Interviewer: What chemical problem does this site pose?

Designer: The target, a thioredoxin family protein from Alicyclobacillus herbarius, presents helices on which greasy side chains lie among lysines and glutamates. A binder has to cover the nonpolar surface while leaving those charges near water or a partner. All structures and outcomes here are computed, with no experiment behind them.

Interviewer: The target sequence is: MIRDVDEATLNFLLGSAGEGVVLFLHTPLCGTCQLERKMVNIACEALPNKPTVYGCNLNLIPHLAQAWQVTSVPCLLFWSHGKPEDRVYAFHSVMWVVENLHRWLLGSELTFSTTEK

The starting design, an 89-residue minibinder, is: VVVEYTGSIKNEEDFRRVFDEAMERIEEAGEEEGLEEEAAEFRREAEERMEEVLEENPDNLEVYNIPSPNDLEQAFAIAISLILQRVPQ

How do they meet?

Designer: The binder's first helix and the following loop lie along the target's Lys38 to Ala46. Its second helix faces target Val94 to Glu99, and its third reaches target Pro48 and His102. Each round is compared with the parent sequence, the best design so far. Substitutions are always in the binder, and I mark the other chain's residues as the target's.

Interviewer: Round one makes Q85N and R86A, at loop residues with no lasting target contact. What happens?

Designer: It scores level with the parent. Asn85 grazes target His102, and Ala86 stays clear. Binder Glu45 no longer sits near the like charge of target Glu99, but that brings no evident benefit.

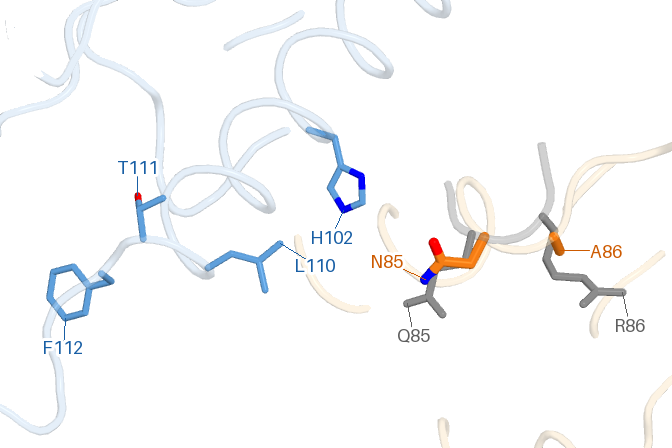
Q85N and R86A near target His102, Leu110, Thr111 and Phe112, with old side chains gray, new ones orange and target residues blue. Only one of the repeated predictions is pictured each time, with dashes for its possible hydrogen bonds; the description keeps to bonds found in a majority of the models.

Interviewer: Next come E62Y and I66V, both in a loop. Glu62 has no steady contact, and Ile66 brushes target Phe112.

Designer: The score is essentially unchanged. Neither new residue holds a contact, so the touch on target Phe112 seems dispensable.

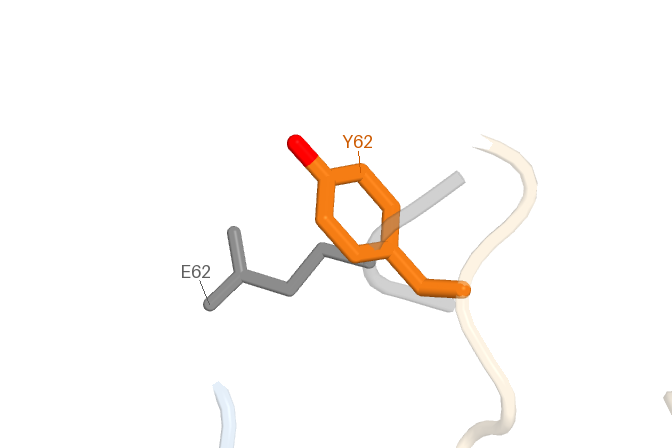
E62Y in overlaid binders, with no target residue near enough to draw.

Interviewer: What about E38R and E73F? Glu38, in the second helix, just reaches target Val94, and Glu73, in the third, just reaches target Lys50.

Designer: That scores far below the parent, with no reliable placement on the target. Both acids may complement nearby target lysines, but such light contacts don't explain the drop, and I can't separate the substitutions.

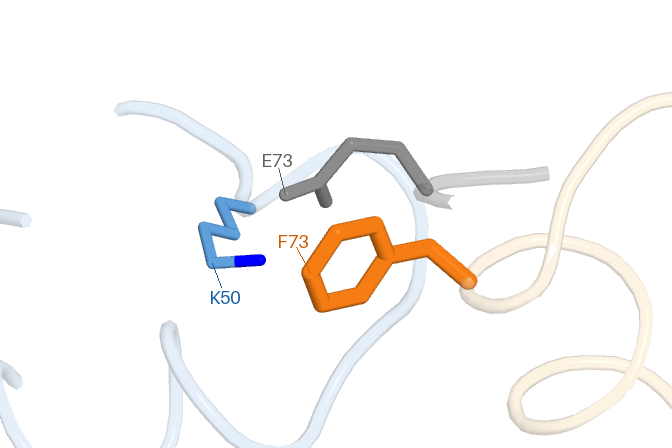
E73F beside target Lys50.

Interviewer: Round four is V87P, in the tail, where the valine makes no regular contact.

Designer: It scores about the same. Pro87 also stays off the target, and the tail apparently accepts its restricted backbone.

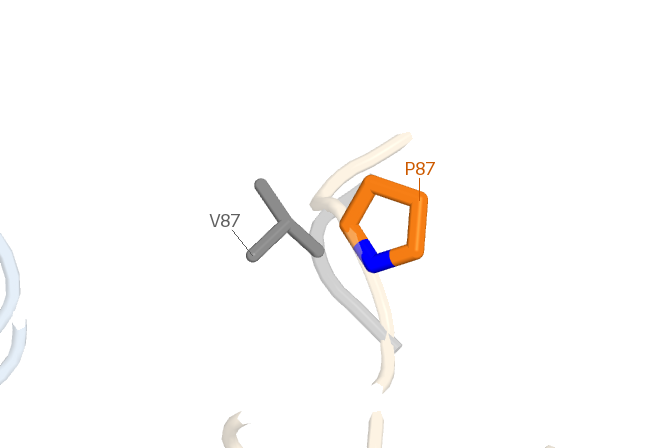
V87P in overlaid binders, with no target residue in range.

Interviewer: Now L35K and F42I. The binder's loop residue Leu35 rests against the target's Leu35, Lys38, Met39 and Ile42. Phe42, in the second helix, covers target Val94, Met95 and Val98.

Designer: The pair falls far below the parent, and no trustworthy pose emerges. Lysine would bring charge into a largely greasy patch beside a target lysine, while isoleucine has less reach than the ring. Either could be responsible.

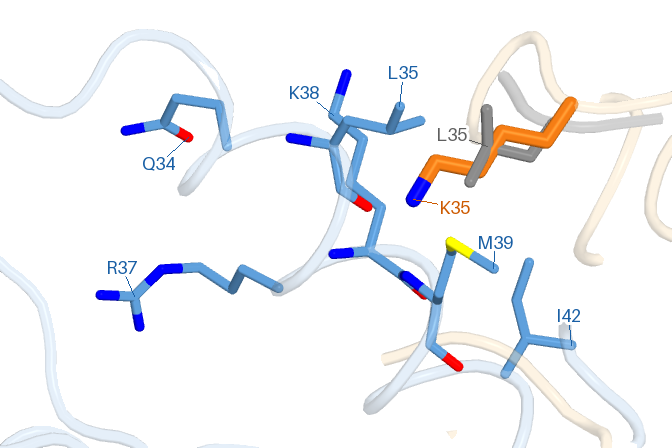
L35K overlaid on the parent's pose, near target Leu35, Lys38, Met39 and Ile42.

Interviewer: Round six combines N60A, V63R, A77G and R86P. Only Ala77, in the third helix, has a steady contact, with target Pro48.

Designer: Together they score on a par with the parent. Gly77 keeps only a faint touch on target Pro48, Arg63 skims target Thr115, and the other two remain free. Binder Leu84 also leaves target Val98, so these small contacts appear to have some slack.

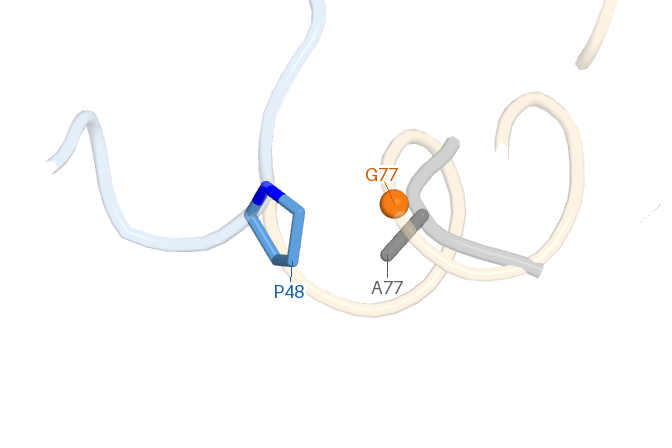
A77G next to target Pro48.

Interviewer: And Q85N alone, at that unengaged tail glutamine?

Designer: The score holds steady. This time Asn85 brushes target Thr111, which suggests it has no settled partner.

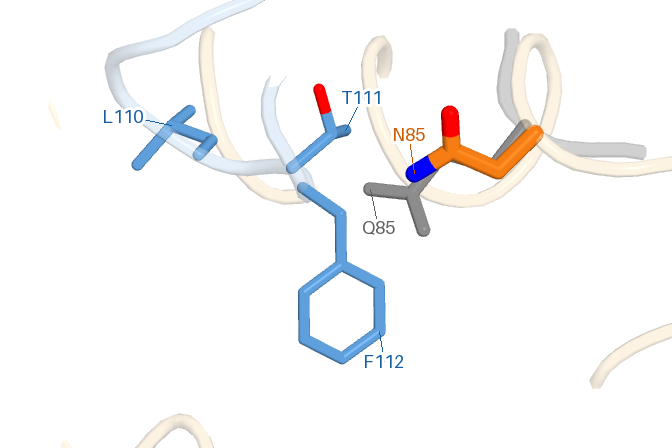
Q85N near target Leu110, Thr111 and Phe112.

Interviewer: Round eight tries L82Q. Leu82 sits in the third helix without a persistent target contact.

Designer: It scores neither above nor below the parent. Gln82 finds no partner either. Binder Arg25 loses its hydrogen bond to the backbone of target Glu45, apparently at little cost.

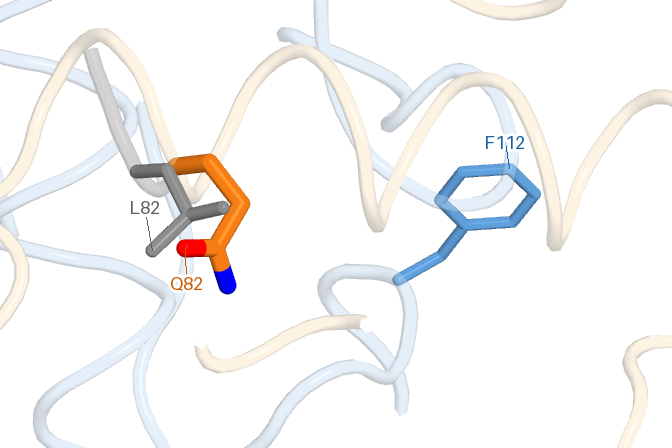
L82Q with target Phe112.

Interviewer: Then we have L35Y, E38H, I78N and L82M. Leu35 occupies its greasy patch, Glu38 grazes target Val94, Ile78 leans on target Phe112, and Leu82 has no partner.

Designer: This scores far below the parent and yields no dependable pose. A rigid tyrosine might crowd the leucine's space, and asparagine gives up nonpolar packing, but four simultaneous substitutions leave the cause open.

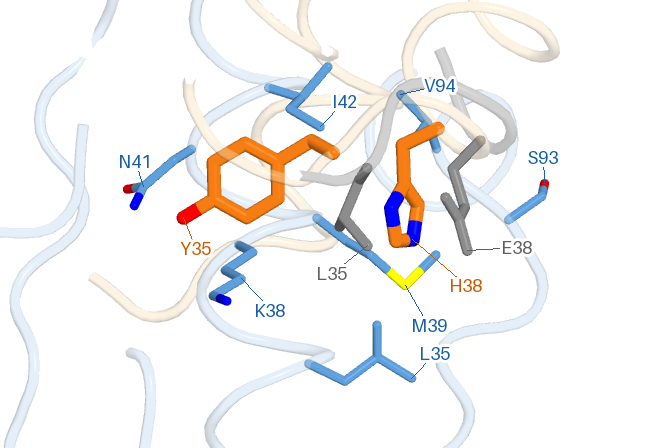
L35Y and E38H overlaid on the parent's pose, near target Leu35, Lys38, Met39, Ile42 and Val94.

Interviewer: Round ten brings A29E, A77L, I78Y and L84M. Ala29, in the first helix, lies against target Ile42 and Glu45. Ala77 meets target Pro48, Ile78 target Phe112, and Leu84 target Val98 and His102.

Designer: The result is far below the parent, with the binder's position uncertain. Glu29 would put an acid beside target Glu45, and larger residues at 77 and 78 could wedge the surfaces apart. None of this is tested separately.

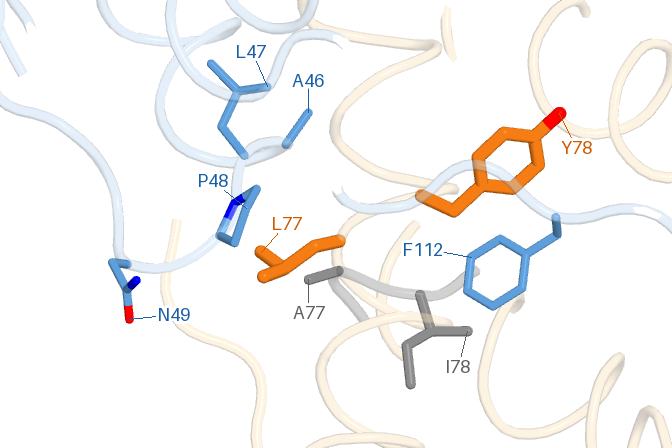
I78Y and A77L overlaid on the parent's pose, near target Ala46, Leu47, Pro48, Asn49 and Phe112.

Interviewer: How do L35M and N60L fare? One replaces the leucine by target Met39 and Ile42, the other a loop residue without contacts.

Designer: They score even with the parent. Met35 touches the same target residues as leucine, and Leu60 stays away. Methionine is flexible, nonpolar and similar in size, which probably lets it fit the same space.

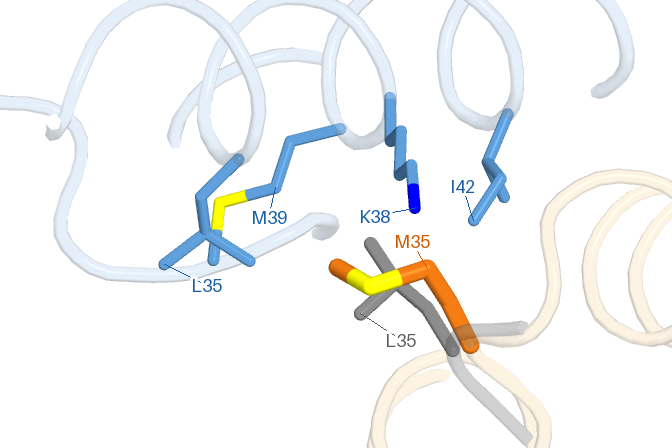
L35M among target Leu35, Lys38, Met39 and Ile42.

Interviewer: Round twelve is F42G alone, removing the ring that covers target Val94, Met95 and Val98.

Designer: It scores far below the parent, and no convincing complex is predicted. Here the loss belongs to one position. Glycine presumably leaves a hydrophobic gap, and it may also loosen the second helix.

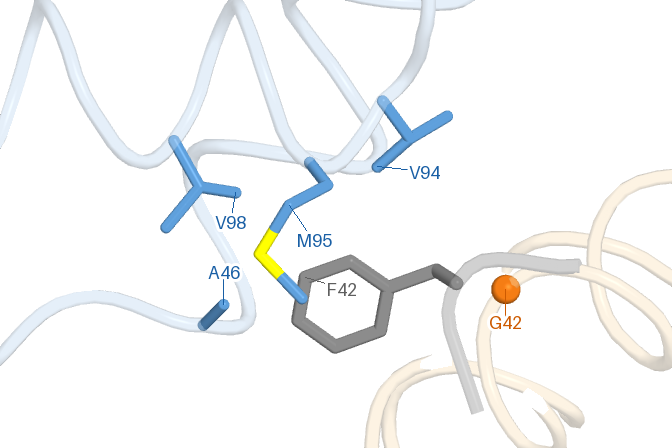
F42G overlaid on the parent's pose, facing target Ala46, Val94, Met95 and Val98.

Interviewer: What of I26V with E45I? Ile26, in the first helix, contacts target Glu45 and Ala46. The binder's own Glu45 lies on target Met95, near target Glu99.

Designer: The score stays about where it was. Val26 retains only target Ala46, which binder Phe42 now reaches too, and Ile45 still rests on target Met95. Removing the like charge gives no net gain, so the repulsion may be mild, or the shorter valine may offset its relief.

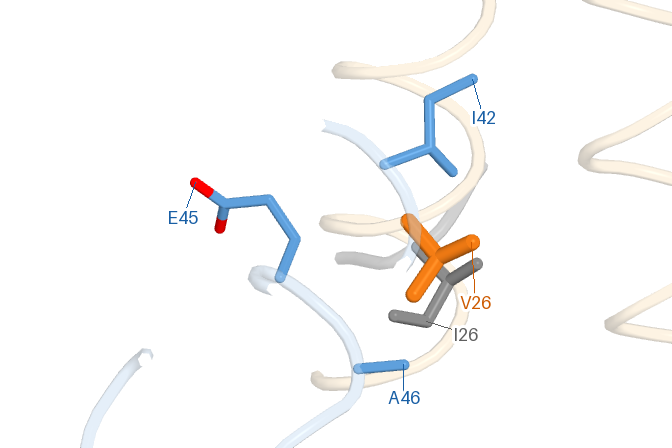
I26V near target Ile42, Glu45 and Ala46.

Interviewer: Round fourteen pairs A22L, in the first helix, with V87P. Neither original residue has a steady target contact.

Designer: This scores above the parent and becomes the new parent sequence. Leu22 lightly touches target Glu45 and Ala46, while Pro87 stays free. Binder Ile80 takes over from Leu84 against target Val98. Since V87P alone was neutral, leucine is the likelier cause, perhaps by extending the nonpolar face of the helix.

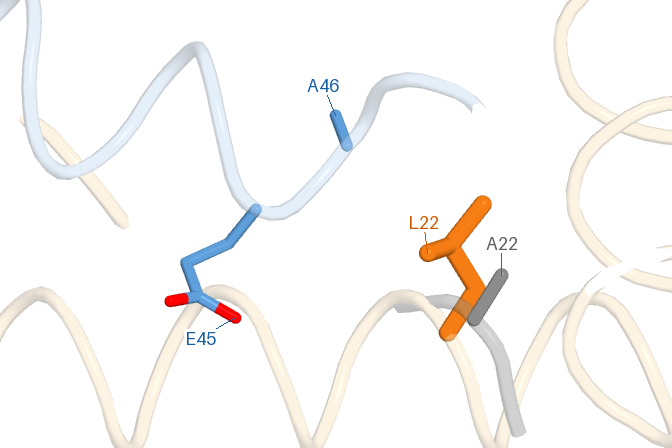
A22L beside target Glu45 and Ala46.

Interviewer: On that parent come L35R, E38K, R49E and P67Q. Leu35 sits in its patch, and Glu38 skims target Leu35 and Val94. Arg49, in the second helix, lies on target Met95 and forms a salt bridge with target Glu99. Pro67 has no partner.

Designer: The score drops far below the parent's, leaving no credible pose. Glu49 would turn attraction into repulsion, and Arg35 and Lys38 would add positive charge near the target's Lys38. Any or all could contribute.

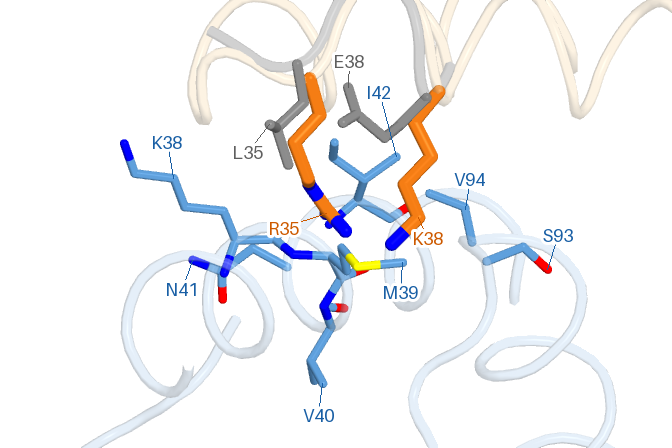
L35R and E38K overlaid on the parent's pose, near target Lys38, Met39, Ile42 and Val94.

Interviewer: Round sixteen has L35Y, I80W, S81T and Q85Y. Leu35 is placed as before, and Gln85 is free. In the third helix, Ile80 contacts target Val98 and Ser81 hydrogen-bonds to target His102.

Designer: Far below the parent is where this scores, without a well-defined pose. Tryptophan may be too bulky against target Val98. Tyr35 also appeared in the round nine drop, which makes it suspect, though it never appears alone.

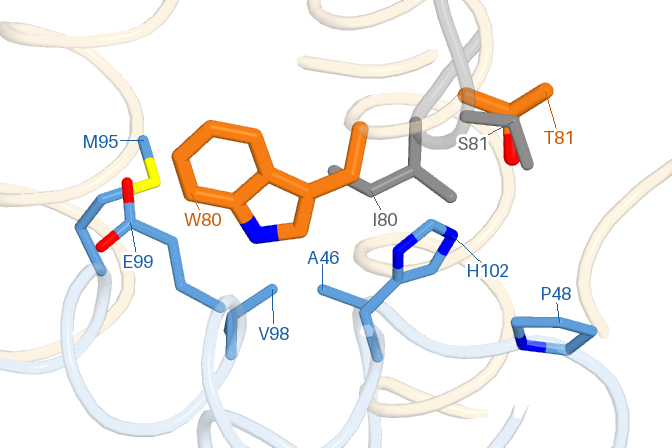
S81T and I80W overlaid on the parent's pose, near target Pro48, Met95, Val98, Glu99 and His102.

Interviewer: Next are L72Q, F76I, I78V and S81R, all in the third helix. In this parent only Ser81 has a steady contact, its hydrogen bond to target His102.

Designer: The set scores above the parent and is carried forward. The pose shifts: Ile76 settles on target Leu47 and Pro48, Arg81 lies against target Leu110, and Ile80 adds target His102. Gln72 and Val78 have no partners. Broader nonpolar packing plausibly outweighs the serine's hydrogen bond, but the credit belongs to the group.

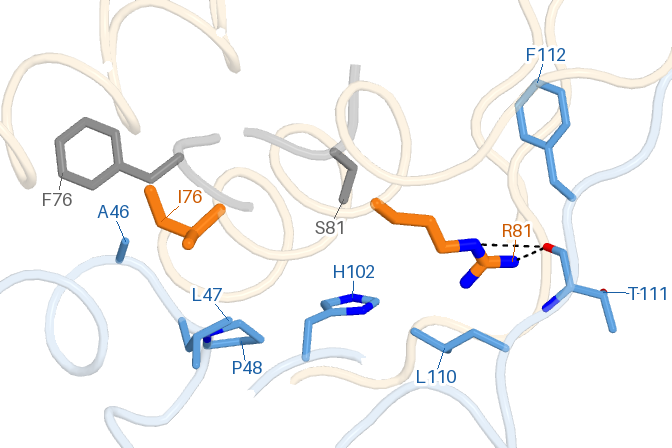
S81R and F76I near target Leu47, Pro48, His102 and Leu110.

Interviewer: And L82M on that sequence, where Leu82 still has no regular contact?

Designer: It scores above the parent and replaces it. Met82 makes no steady contact itself, yet the pose moves again. Arg81 leaves target Leu110, while binder Arg86 packs against target His102 and hydrogen-bonds to it and to the backbone of target Glu99. The effect looks indirect, perhaps through how the helix end sits. L82M was also part of the round nine drop, but with other substitutions and another parent.

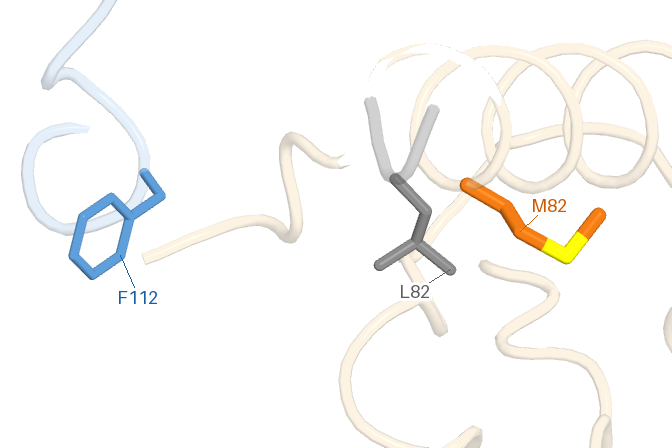
L82M with target Phe112.

Interviewer: Which design is best overall?

Designer: That one, carrying A22L, L72Q, F76I, I78V, S81R, L82M and V87P. It scores far above the start, with a confidently predicted interface.

Its sequence is: VVVEYTGSIKNEEDFRRVFDELMERIEEAGEEEGLEEEAAEFRREAEERMEEVLEENPDNLEVYNIPSPNDQEQAIAVAIRMILQRPPQ

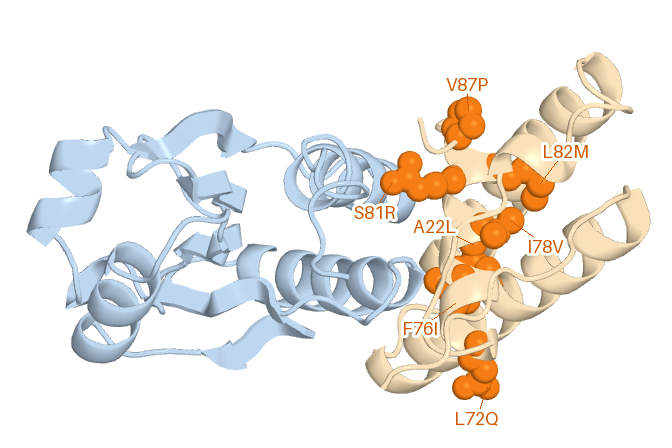
The final complex, with the target pale blue, the binder pale orange and the substituted side chains as orange spheres.

Interviewer: So what does this target want from a binder?

Designer: The predictions favor a continuous nonpolar face. The clearest need is a large hydrophobic residue at binder position 42, here phenylalanine, over target Val94, Met95 and Val98. Leucine or methionine suits position 35, by target Met39 and Ile42. Leu22, Ile26 and a small Ala29 follow the target helix around Ile42 and Ala46. On the third helix, Ile76 and Ala77 cover target Pro48, while Ile80, Ile83 and Leu84 line the stretch from target Met95 to His102.

Polar partners border that face, though none is tested by a lone substitution. Binder Glu33 hydrogen-bonds to target Asn41, and Glu73 to the backbone of target Asn49. Arg49 pairs with target Glu99, and Arg86 engages target His102.

The predictions argue against glycine at 42. More tentatively, because the substitutions came in groups, they disfavor positive charge or tyrosine at 35, losing the acid at 38 or 73, an acid at 29 or 49, and extra bulk at 77 or 80. Changes in the loop around 60 to 66 make little predicted difference, but a position without contacts can still matter, as 82 does.